# Shaping a minibinder for an MmyB-like ligand-binding domain

The target is the ligand-binding domain-containing protein of an MmyB-like transcription regulator from Microbacterium.

Target sequence: MGASSSDDVLPQTALDLIEALDQPAFLEDAGLTVLAANAAARDLNPRLRPGRNQLRDLYLDPQERAMHPDWEGVAACMTAGLRYAMGAGDDARLHALAAELSGASATFRRIWARHDVRAQRGAVVRLTHAERGEQIFTREQLHPNGTDGLALVIYSPRASSVGTTAAMRQTGGAPSVSVRAVVRNP

The site is largely nonpolar, with helical Leu17 and loop residue Leu21 beside strand residues Leu142, Leu152 and Ile154. Around them lie polar groups such as Thr13, Asp22 and Asn145.

Our starting point is an 89-residue minibinder: MDEEEEEETKWDKIIIEFIEDLLDYFLQQYRRFLEAIANDGGSDPPSDEADPVRRRFDKTFRKLRAFFERVERRLRRRRRRRRRRRRRR

Structure prediction before any mutation:
């Protein structure tokens, strides 16, 4: 139950904002705990609910692991992001998260021992959706001023998630108009 | 009492910054989209039919602007109420 933290209550206006977005979007606190997720985010990943933590789910929830074809690569990237966040701010929740994962996951201990540090900006995320198959997103974080580490996470579709990629895959040739292909994927 | 109103005002300011960041983000995505059209070289300006991608950007932009205006009006009304209370006593 996530009702114990008095500082994490979101006003309806914040909930209404993320519900206005067509893209999957959610809010998380400085400890990387999900505060709220819009309908598109819940459709993409049903585990994006208040109180959940994506990094914890990556290491400890088999359903989260199964949706990532390159699970260990995503885990390494997000783990480097945890170390970056801990160096940028001294939030006890991040230290507690690292300690929890160290105790619970041999894979986390191995990846953590690499001491990778990486800011999470524009990360490419490949996800396997139960109904829609493989989708590729850019995961962005927006940090408004005057907050205690509040972030809005938004998933922007890449060409494969917008009809352009499907057209390219099906035809195999050069389409007459490629106006839909704006991709950051290598 | 005034603390609750102050907290609501703080959140409305935070929401305004989210909306501004989102508008900047979507404007940047739209600019990249337009650059991609120009670089493909196979098309003149978009046809008479609106591109589904352009329509999606327009829809998102309109929704965020409407939301921004709604929150900003609320902030202005709170400012006016606080000024009236101070002048009365």
């Amino acid at each position: 139950m996530g009702a114990s933290s008095s500082d994490d209550v979101l006003p309806q206006t914040a909930l209404d904002l993320i519900e206005a977005l067509d893209q999957p979007a959610f809010l998380e606190d400085a400890g990387l705990t999900v505060l709220a997720a819009n309908a598109a985010a819940r459709d993409l990943n049903p585990r994006l609910r208040p109180g959940r933590n994506q990094l914890r789910d990556l290491y400890l929830d088999p359903q989260e692991r199964a949706m990532h074809p390159d699970w260990e690569g995503v885990a390494a990237c997000m783990t480097a992001g945890l170390r970056y966040a801990m160096g940028a701010g001294d939030d006890a929740r991040l230290h507690a998260l690292a300690a929890e994962l160290s105790g619970a996951s041999a894979t986390f201990r191995r990846i953590w021992a690499r001491h990778d540090v990486r800011a999470q900006r524009g990360a490419v995320v490949r996800l396997t959706h139960a109904e829609r198959g493989e989708q590729i997103f850019t995961r962005e974080q927006l940090h408004p001023n005057g907050t205690d580490g509040l972030a809005l996470v938004i998933y922007s579709p890449r060409a494969s998630s917008v009809g352009t990629t499907a057209a390219m895959r099906q035809t195999g040739g050069a389409p007459s108009v490629s106006v839909r292909a704006v991709v950051r994927n290598p | 009492m005034d603390e609750e109103e102050e907290e609501e005002t703080k959140w409305d300011k935070i929401i305004i910054e989210f909306i501004e960041d989102l508008l900047d983000y979507f404007l940047q995505q739209y600019r990249r989209f337009l650059e991609a059209i120009a670089n493909d070289g196979g098309s003149d300006p978009p046809s008479d039919e609106a591109d589904p991608v352009r329509r999606r950007f327009d829809k998102t932009f309109r929704k965020l602007r409407a939301f921004f205006e709604r929150v900003e009006r609320r902030l202005r009304r709170r400012r006016r109420r606080r000024r009236r209370r101070r002048r009365r006593r």

Its first helix lies along the site, while its second reaches target residues from Thr13 to Asp22. All structures and binding effects here are computed, not measured. Each design applies several swaps to the template, the best binder so far, so individual causes can only be inferred. Residues belong to the binder unless marked as the target's.

## Design 1

Are Phe26 to Lys, Asp40 to Glu, Ser43 to Pro and Asp51 to Ser together affinity-enhancing, affinity-reducing or affinity-neutral?

Prediction: Affinity-neutral, so the template stays. Phe26 rests against target Leu21, Gln23 and Ile154. Lys26 instead forms a salt bridge with target Asp22 and a hydrogen bond to Gln23, perhaps offsetting the lost packing. The other swaps make no lasting contact.

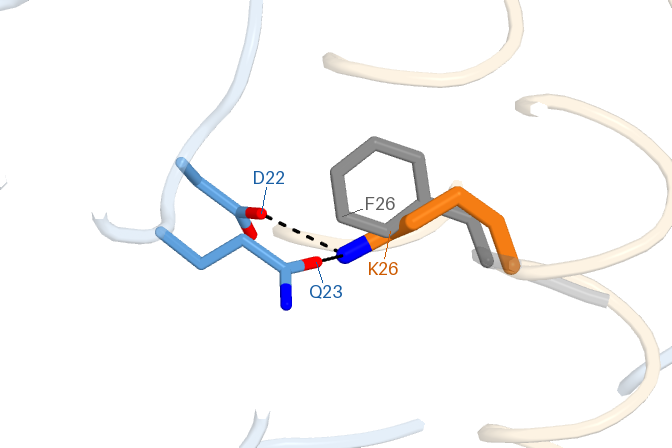
Phe26 to Lys beside target Asp22 and Gln23, with the old side chain gray, the new one orange and target residues blue. The close-ups each come from a single predicted structure, whose polar contacts are dashed; the description keeps to bonds found in a majority of the models.

## Design 2

Would Phe18 to His, Asp40 to Glu, Arg56 to Lys and Leu64 to Met hurt the binder's grip?

Prediction: Yes, severely, and no reliable pose emerges. Phe18 nestles among target Leu17, Leu27, Pro144, Leu150 and Leu152, where a polar histidine would probably lack hydrogen-bond partners. The other positions are peripheral.

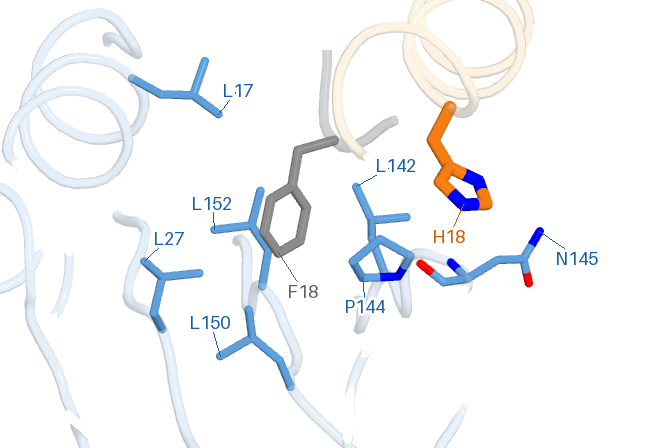
Phe18 to His, overlaid on the template's pose near target Leu17, Leu27 and Leu152.

## Design 3

If you tried Glu17 to Gln, Phe18 to Leu, Gln28 to Arg and Phe67 to His, what would you anticipate?

Prediction: An improvement, and this becomes the template. His67 retains phenylalanine's packing on target Thr13, Asp16 and Leu17 while adding hydrogen bonds to Thr13, which plausibly suits this partly polar edge. Leu18 stays against target Leu17, Pro144 and Leu152 but gives up Leu27 and Leu150. Gln17 preserves the hydrogen bond to target Asn145's backbone, and Arg28 has no steady partner.

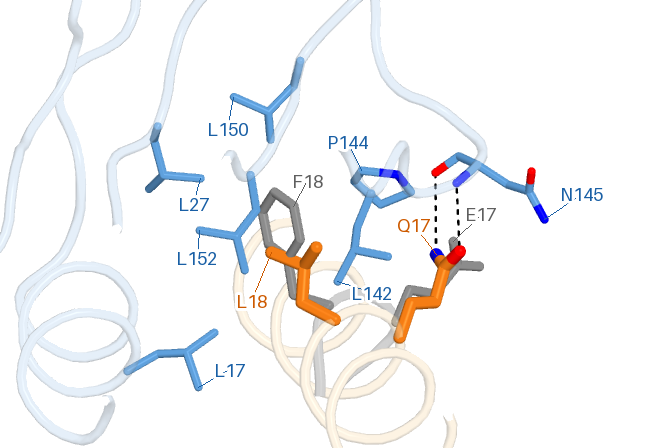
Phe18 to Leu and Glu17 to Gln, with target Leu17, Pro144, Asn145 and Leu152.

## Design 4

Which way do Tyr25 to Leu, Arg32 to Glu, Ile37 to Val and Arg74 to Glu shift affinity?

Prediction: Neither way appreciably, so the template stands. Leu25 still meets target Glu140 but loses tyrosine's packing on Ile154 and hydrogen bond to Ser156. In the shifted pose Gln29 bonds to target Ser156 instead, possibly compensating.

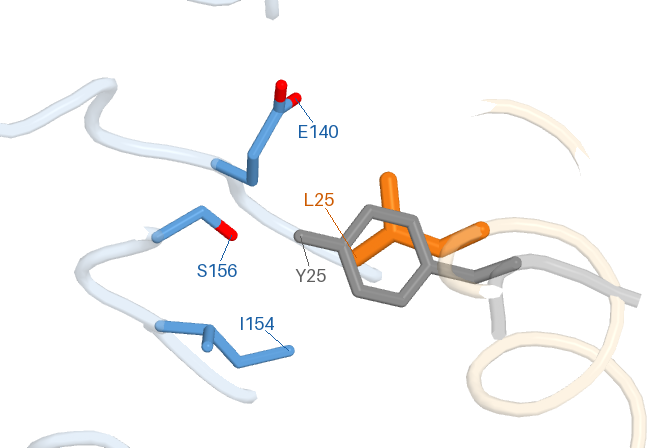
Tyr25 to Leu, with target Glu140, Ile154 and Ser156.

## Design 5

Would you expect Trp11 to Tyr, Ala36 to Asp, Pro45 to Trp and His67 to Val to destabilise the complex?

Prediction: Yes, it is likely destabilised. Tyr11 leaves target Leu10 and Leu150, touching Met1 and Pro11. Val67 cannot hydrogen-bond to target Thr13 and packs only against Asp16. Lys63 also loses its salt bridge to target Asp22, and a new one between Arg70 and target Asp16 apparently falls short of compensating.

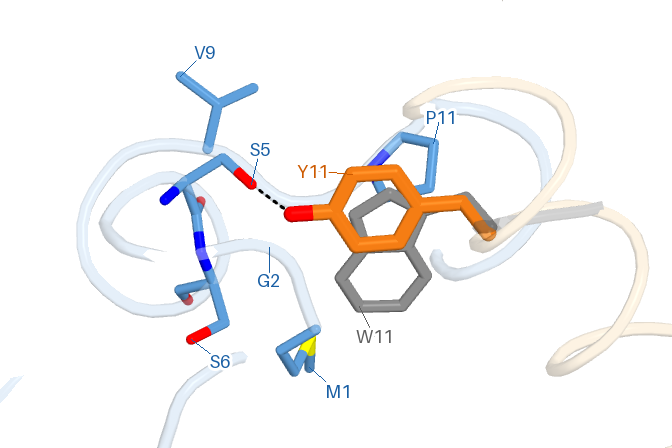
Trp11 to Tyr, with target Met1, Val9 and Pro11.

## Design 6

How would you categorise the effect on affinity of Trp11 to Arg, Asp21 to Tyr, Phe33 to Val and Asp40 to Ile?

Prediction: About neutral, and the template is kept. Arg11 lies against target Val9 and Leu10, giving up Pro11 and Leu150, while Tyr21 extends its position's packing from target Leu142 to Leu152. These may balance, although the binder adopts a different pose, which clouds the comparison.

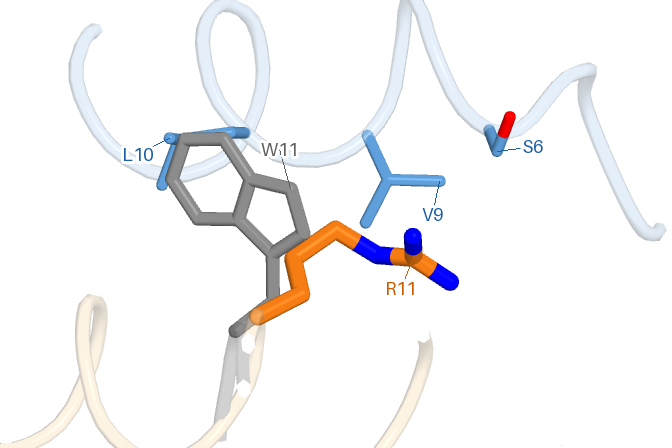
Trp11 to Arg, with target Ser6, Val9 and Leu10.

## Design 7

Would Trp11 to Phe, Ile19 to Phe, Asp40 to Tyr and Lys63 to Ile loosen the binder's hold?

Prediction: Yes, greatly, leaving no dependable pose. Ile63 cannot replace lysine's salt bridge with target Asp22, and Phe19 may crowd target Leu17, where isoleucine fits. Phe11 also offers less surface than tryptophan.

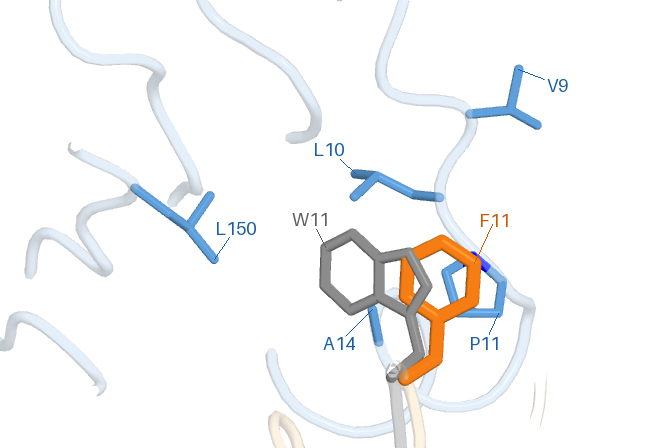
Trp11 to Phe, overlaid on the template's pose near target Leu10, Pro11 and Leu150.

## Design 8

What would you anticipate from Leu22 to Phe, Phe26 to Pro, Ile37 to Leu and His67 to Met?

Prediction: A decline in binding. Leu22 spans target Leu17, Leu21, Leu142, Leu152 and Ile154, whereas Phe22 meets only Leu21, Gln23 and Ile154, suggesting a poorer fit. Pro26 merely brushes the target and may bend the first helix. Met67 keeps histidine's packing without its hydrogen bonds.

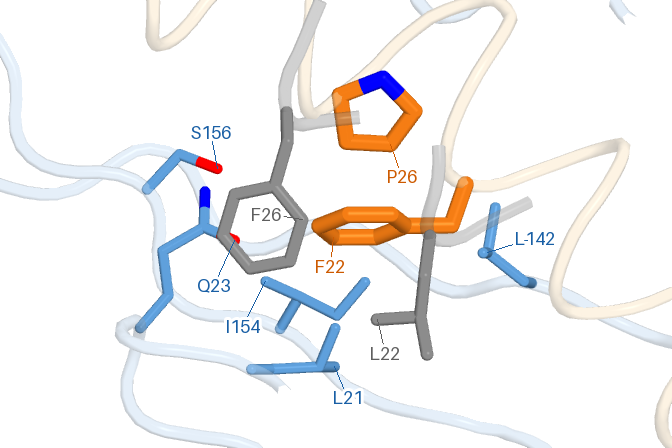
Leu22 to Phe and Phe26 to Pro, with target Leu21, Gln23 and Ile154.

## Design 9

In which direction do Leu22 to Pro, Tyr25 to Trp, Ile37 to Val and Lys63 to Tyr move affinity?

Prediction: Steeply downward, with no trustworthy pose. Proline removes leucine's central packing and probably disrupts the helix. Trp25 lacks the hydroxyl that bonds to target Ser156, and Tyr63 lacks the charge that pairs with target Asp22.

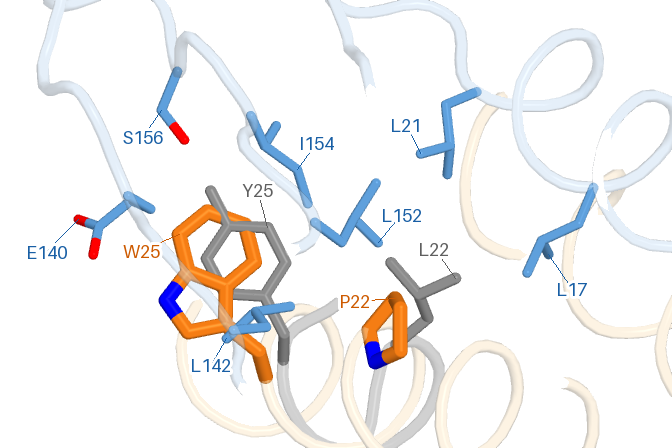
Leu22 to Pro and Tyr25 to Trp, with target Leu21, Leu152, Ile154 and Ser156.

## Design 10

Would Ile14 to Asp, Leu18 to Tyr, Arg32 to Tyr and Arg74 to Tyr destabilise the complex?

Prediction: Yes, likely by a wide margin, and the binder cannot be placed reliably. Asp14 puts a charge where isoleucine covers target Pro144 and Thr147. Tyr18 brings a hydroxyl into leucine's oily niche. Either could be costly to bury.

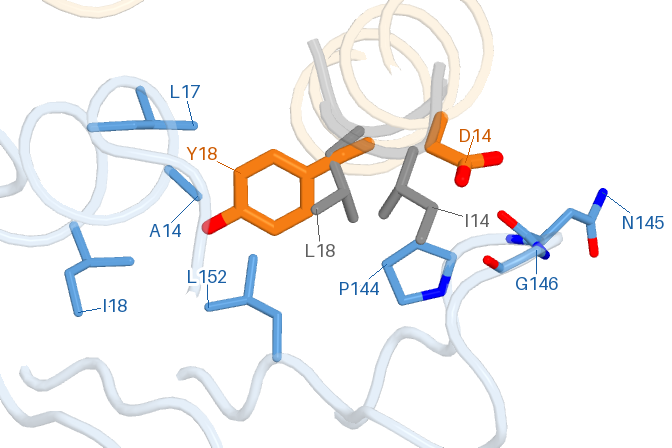
Leu18 to Tyr and Ile14 to Asp, with target Leu17, Pro144 and Leu152.

## Design 11

Do Arg32 to Thr, Phe33 to Lys, Asp40 to Glu and Arg74 to Phe enhance affinity, reduce it or leave it alone?

Prediction: They reduce it. None replaces a firm contact; Phe74 actually gains packing on target Thr13, and Lys33 grazes target Pro157. Ile15 slips off target Leu17 as the pose shifts, but the contacts offer no clear explanation.

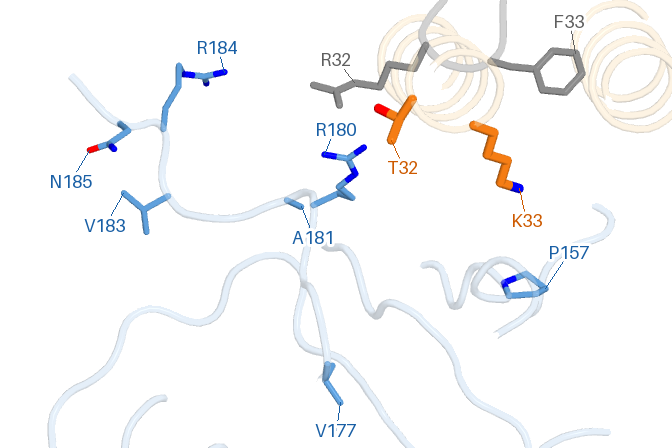
Phe33 to Lys and Arg32 to Thr, with target Pro157, Val177 and Arg180.

## Design 12

Would Glu7 to Trp, Ile19 to Thr, Arg32 to Glu and Thr60 to Leu weaken the grip?

Prediction: No, they would improve it, making this the template. Glu7 has no steady partner, but Trp7 covers target Val9, Leu10 and Pro11. Leu60 turns a glancing touch on target Leu21 into packing, and Thr19 stays against target Leu17. Covering more nonpolar surface plausibly helps, as may Lys63's restored hydrogen bond to target Ala20's backbone and Val71's new contact with target Thr13.

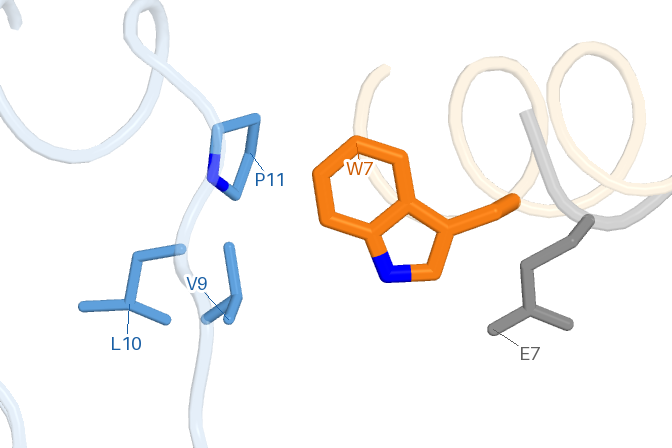
Glu7 to Trp, with target Val9, Leu10 and Pro11.

## Design 13

If you tried Gln17 to Arg, Thr19 to Asp, Phe26 to Asn and Glu32 to Asp, how would binding fare?

Prediction: A steep decline, without a credible pose. Asp19 sets a charge against target Leu17, and Asn26 removes the ring covering target Leu21, both probably unfavourable. Arginine may also fit poorly where glutamine bonds to target Asn145.

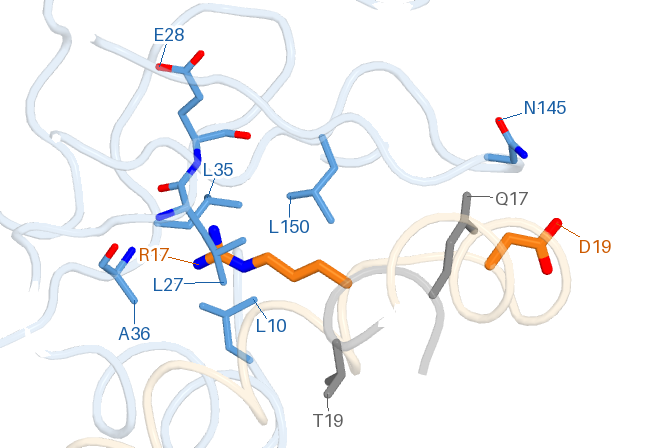
Gln17 to Arg and Thr19 to Asp, overlaid on the template's pose with target Leu27, Asn145 and Leu150.

## Design 14

Which way does affinity go with Leu18 to Tyr, Phe33 to Leu, Ile37 to Asn and Phe57 to Leu?

Prediction: Sharply downward. Tyr18 reaches further than leucine, even hydrogen-bonding to the backbone of target Leu150, Ala151 and Leu152. Yet Ile14 loses target Pro144, Thr19 loses target Leu17, and Leu33 drops phenylalanine's contact with target Thr164. Tyrosine may be accommodated at its neighbours' expense, so extra contacts need not mean a better design.

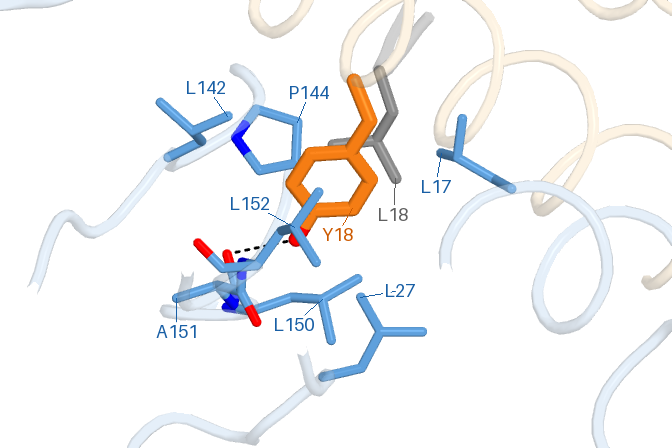
Leu18 to Tyr, with target Leu150, Ala151 and Leu152.

## Design 15

Would you expect Thr19 to Tyr, Phe33 to Asp, Leu64 to Trp and His67 to Lys to destabilise the complex?

Prediction: Yes, probably. Lys67 abandons histidine's packing and its hydrogen bond to target Thr13, while Asp33 loses target Thr164. Tyr19 stays on target Leu17 and Trp64 gains Leu17, Ala20 and Leu21, but their bulk may displace the first helix, since Ile14, Leu22 and Phe26 all shed contacts.

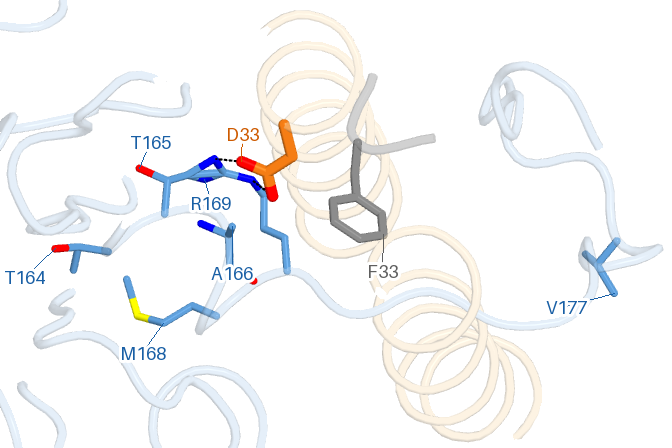
Phe33 to Asp, with target Thr164, Met168 and Arg169.

## Design 16

Are Trp11 to Gly, Leu22 to Tyr, Phe26 to Leu and Lys63 to Ile affinity-enhancing, affinity-reducing or affinity-neutral?

Prediction: Strongly affinity-reducing, with no convincing pose. Glycine removes the side chain covering target Leu10, Pro11 and Leu150. Tyr22 probably fits leucine's nonpolar seat badly, and Ile63 forfeits the salt bridge to target Asp22.

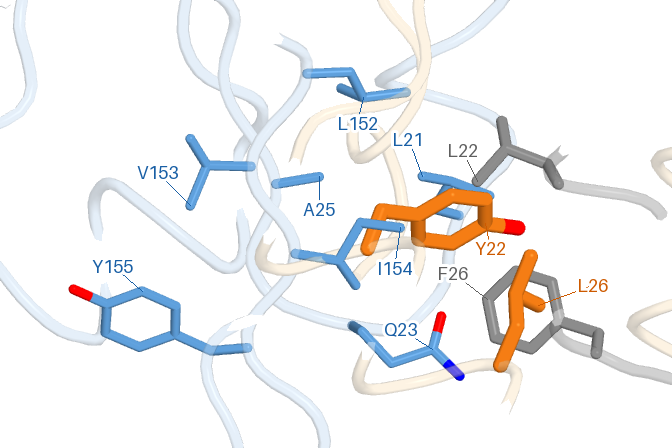
Leu22 to Tyr and Phe26 to Leu, overlaid on the template's pose near target Leu21, Gln23 and Ile154.

## Design 17

Would Trp7 to Phe, Glu32 to Arg, Arg56 to Lys and Lys63 to Arg hurt the grip?

Prediction: No, binding should hold steady, and the template remains. Arg63 reproduces lysine's hydrogen bond to target Ala20 and salt bridge with Asp22. Phe7 only skims target Val9 and Pro11, so tryptophan's fuller coverage seems dispensable here.

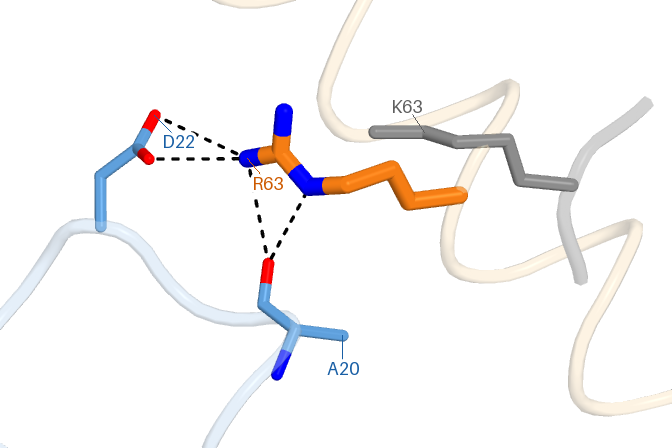
Lys63 to Arg, with target Ala20 and Asp22.

## Design 18

What outcome would you anticipate from Gln17 to Arg, Leu22 to Met, Glu32 to Leu and Leu60 to Phe?

Prediction: A large decline. Arg17 loses the hydrogen bond to target Asn145, and Met22 lets go of target Leu142 and Ile154. Phe60 adds packing on target Ala20, but Lys63's hydrogen bond there disappears. Together these losses probably loosen both helices' hold.

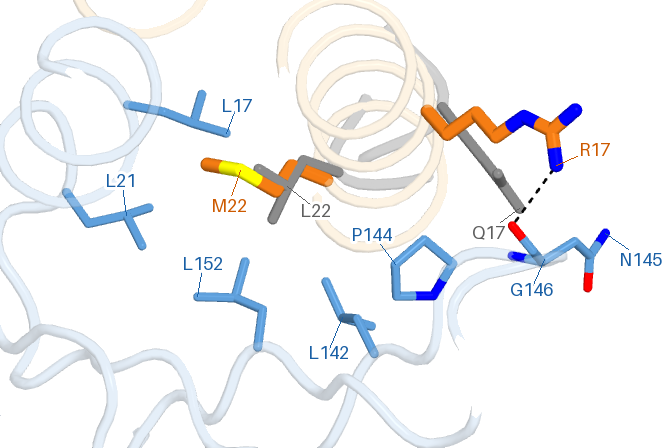
Leu22 to Met and Gln17 to Arg, with target Leu142, Asn145 and Leu152.

## What this target asks of a binder

The best overall is design 12, which also carries the swaps of design 3. It is predicted to bind far better than the start, with a confidently modelled interface.

Final sequence: MDEEEEWETKWDKIIIQLTEDLLDYFLRQYREFLEAIANDGGSDPPSDEADPVRRRFDKLFRKLRAHFERVERRLRRRRRRRRRRRRRR

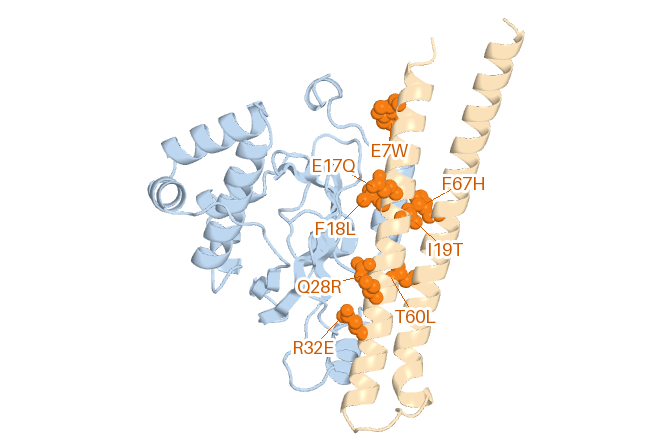
The final complex, target pale blue and binder pale orange, with side chains that differ from the start as orange spheres.

The predictions favor a nonpolar core on the first helix: Ile14, Ile15, Leu18 and Leu22 against the target's leucine-rich surface. Every design replacing Leu22 fares worse, as does every design with a polar ring at 18. Position 19 seems best kept modest in size and uncharged.

Around that core, the favored side chains supply polar partners: Gln17 for target Asn145's backbone, His67 for target Thr13, and lysine or arginine at 63 for target Ala20 and Asp22. Trp7, Trp11, Tyr25, Phe26 and Leu60 extend the packing, though positions 7, 11, 25 and 26 each tolerate a replacement in some combination.

With the caveat that no swap is tested alone, the predictions argue against proline within the first helix, acidic residues at 14 or 19, arginine at 17, losing the positive charge at 63, and bulk that gains contacts while displacing its neighbours.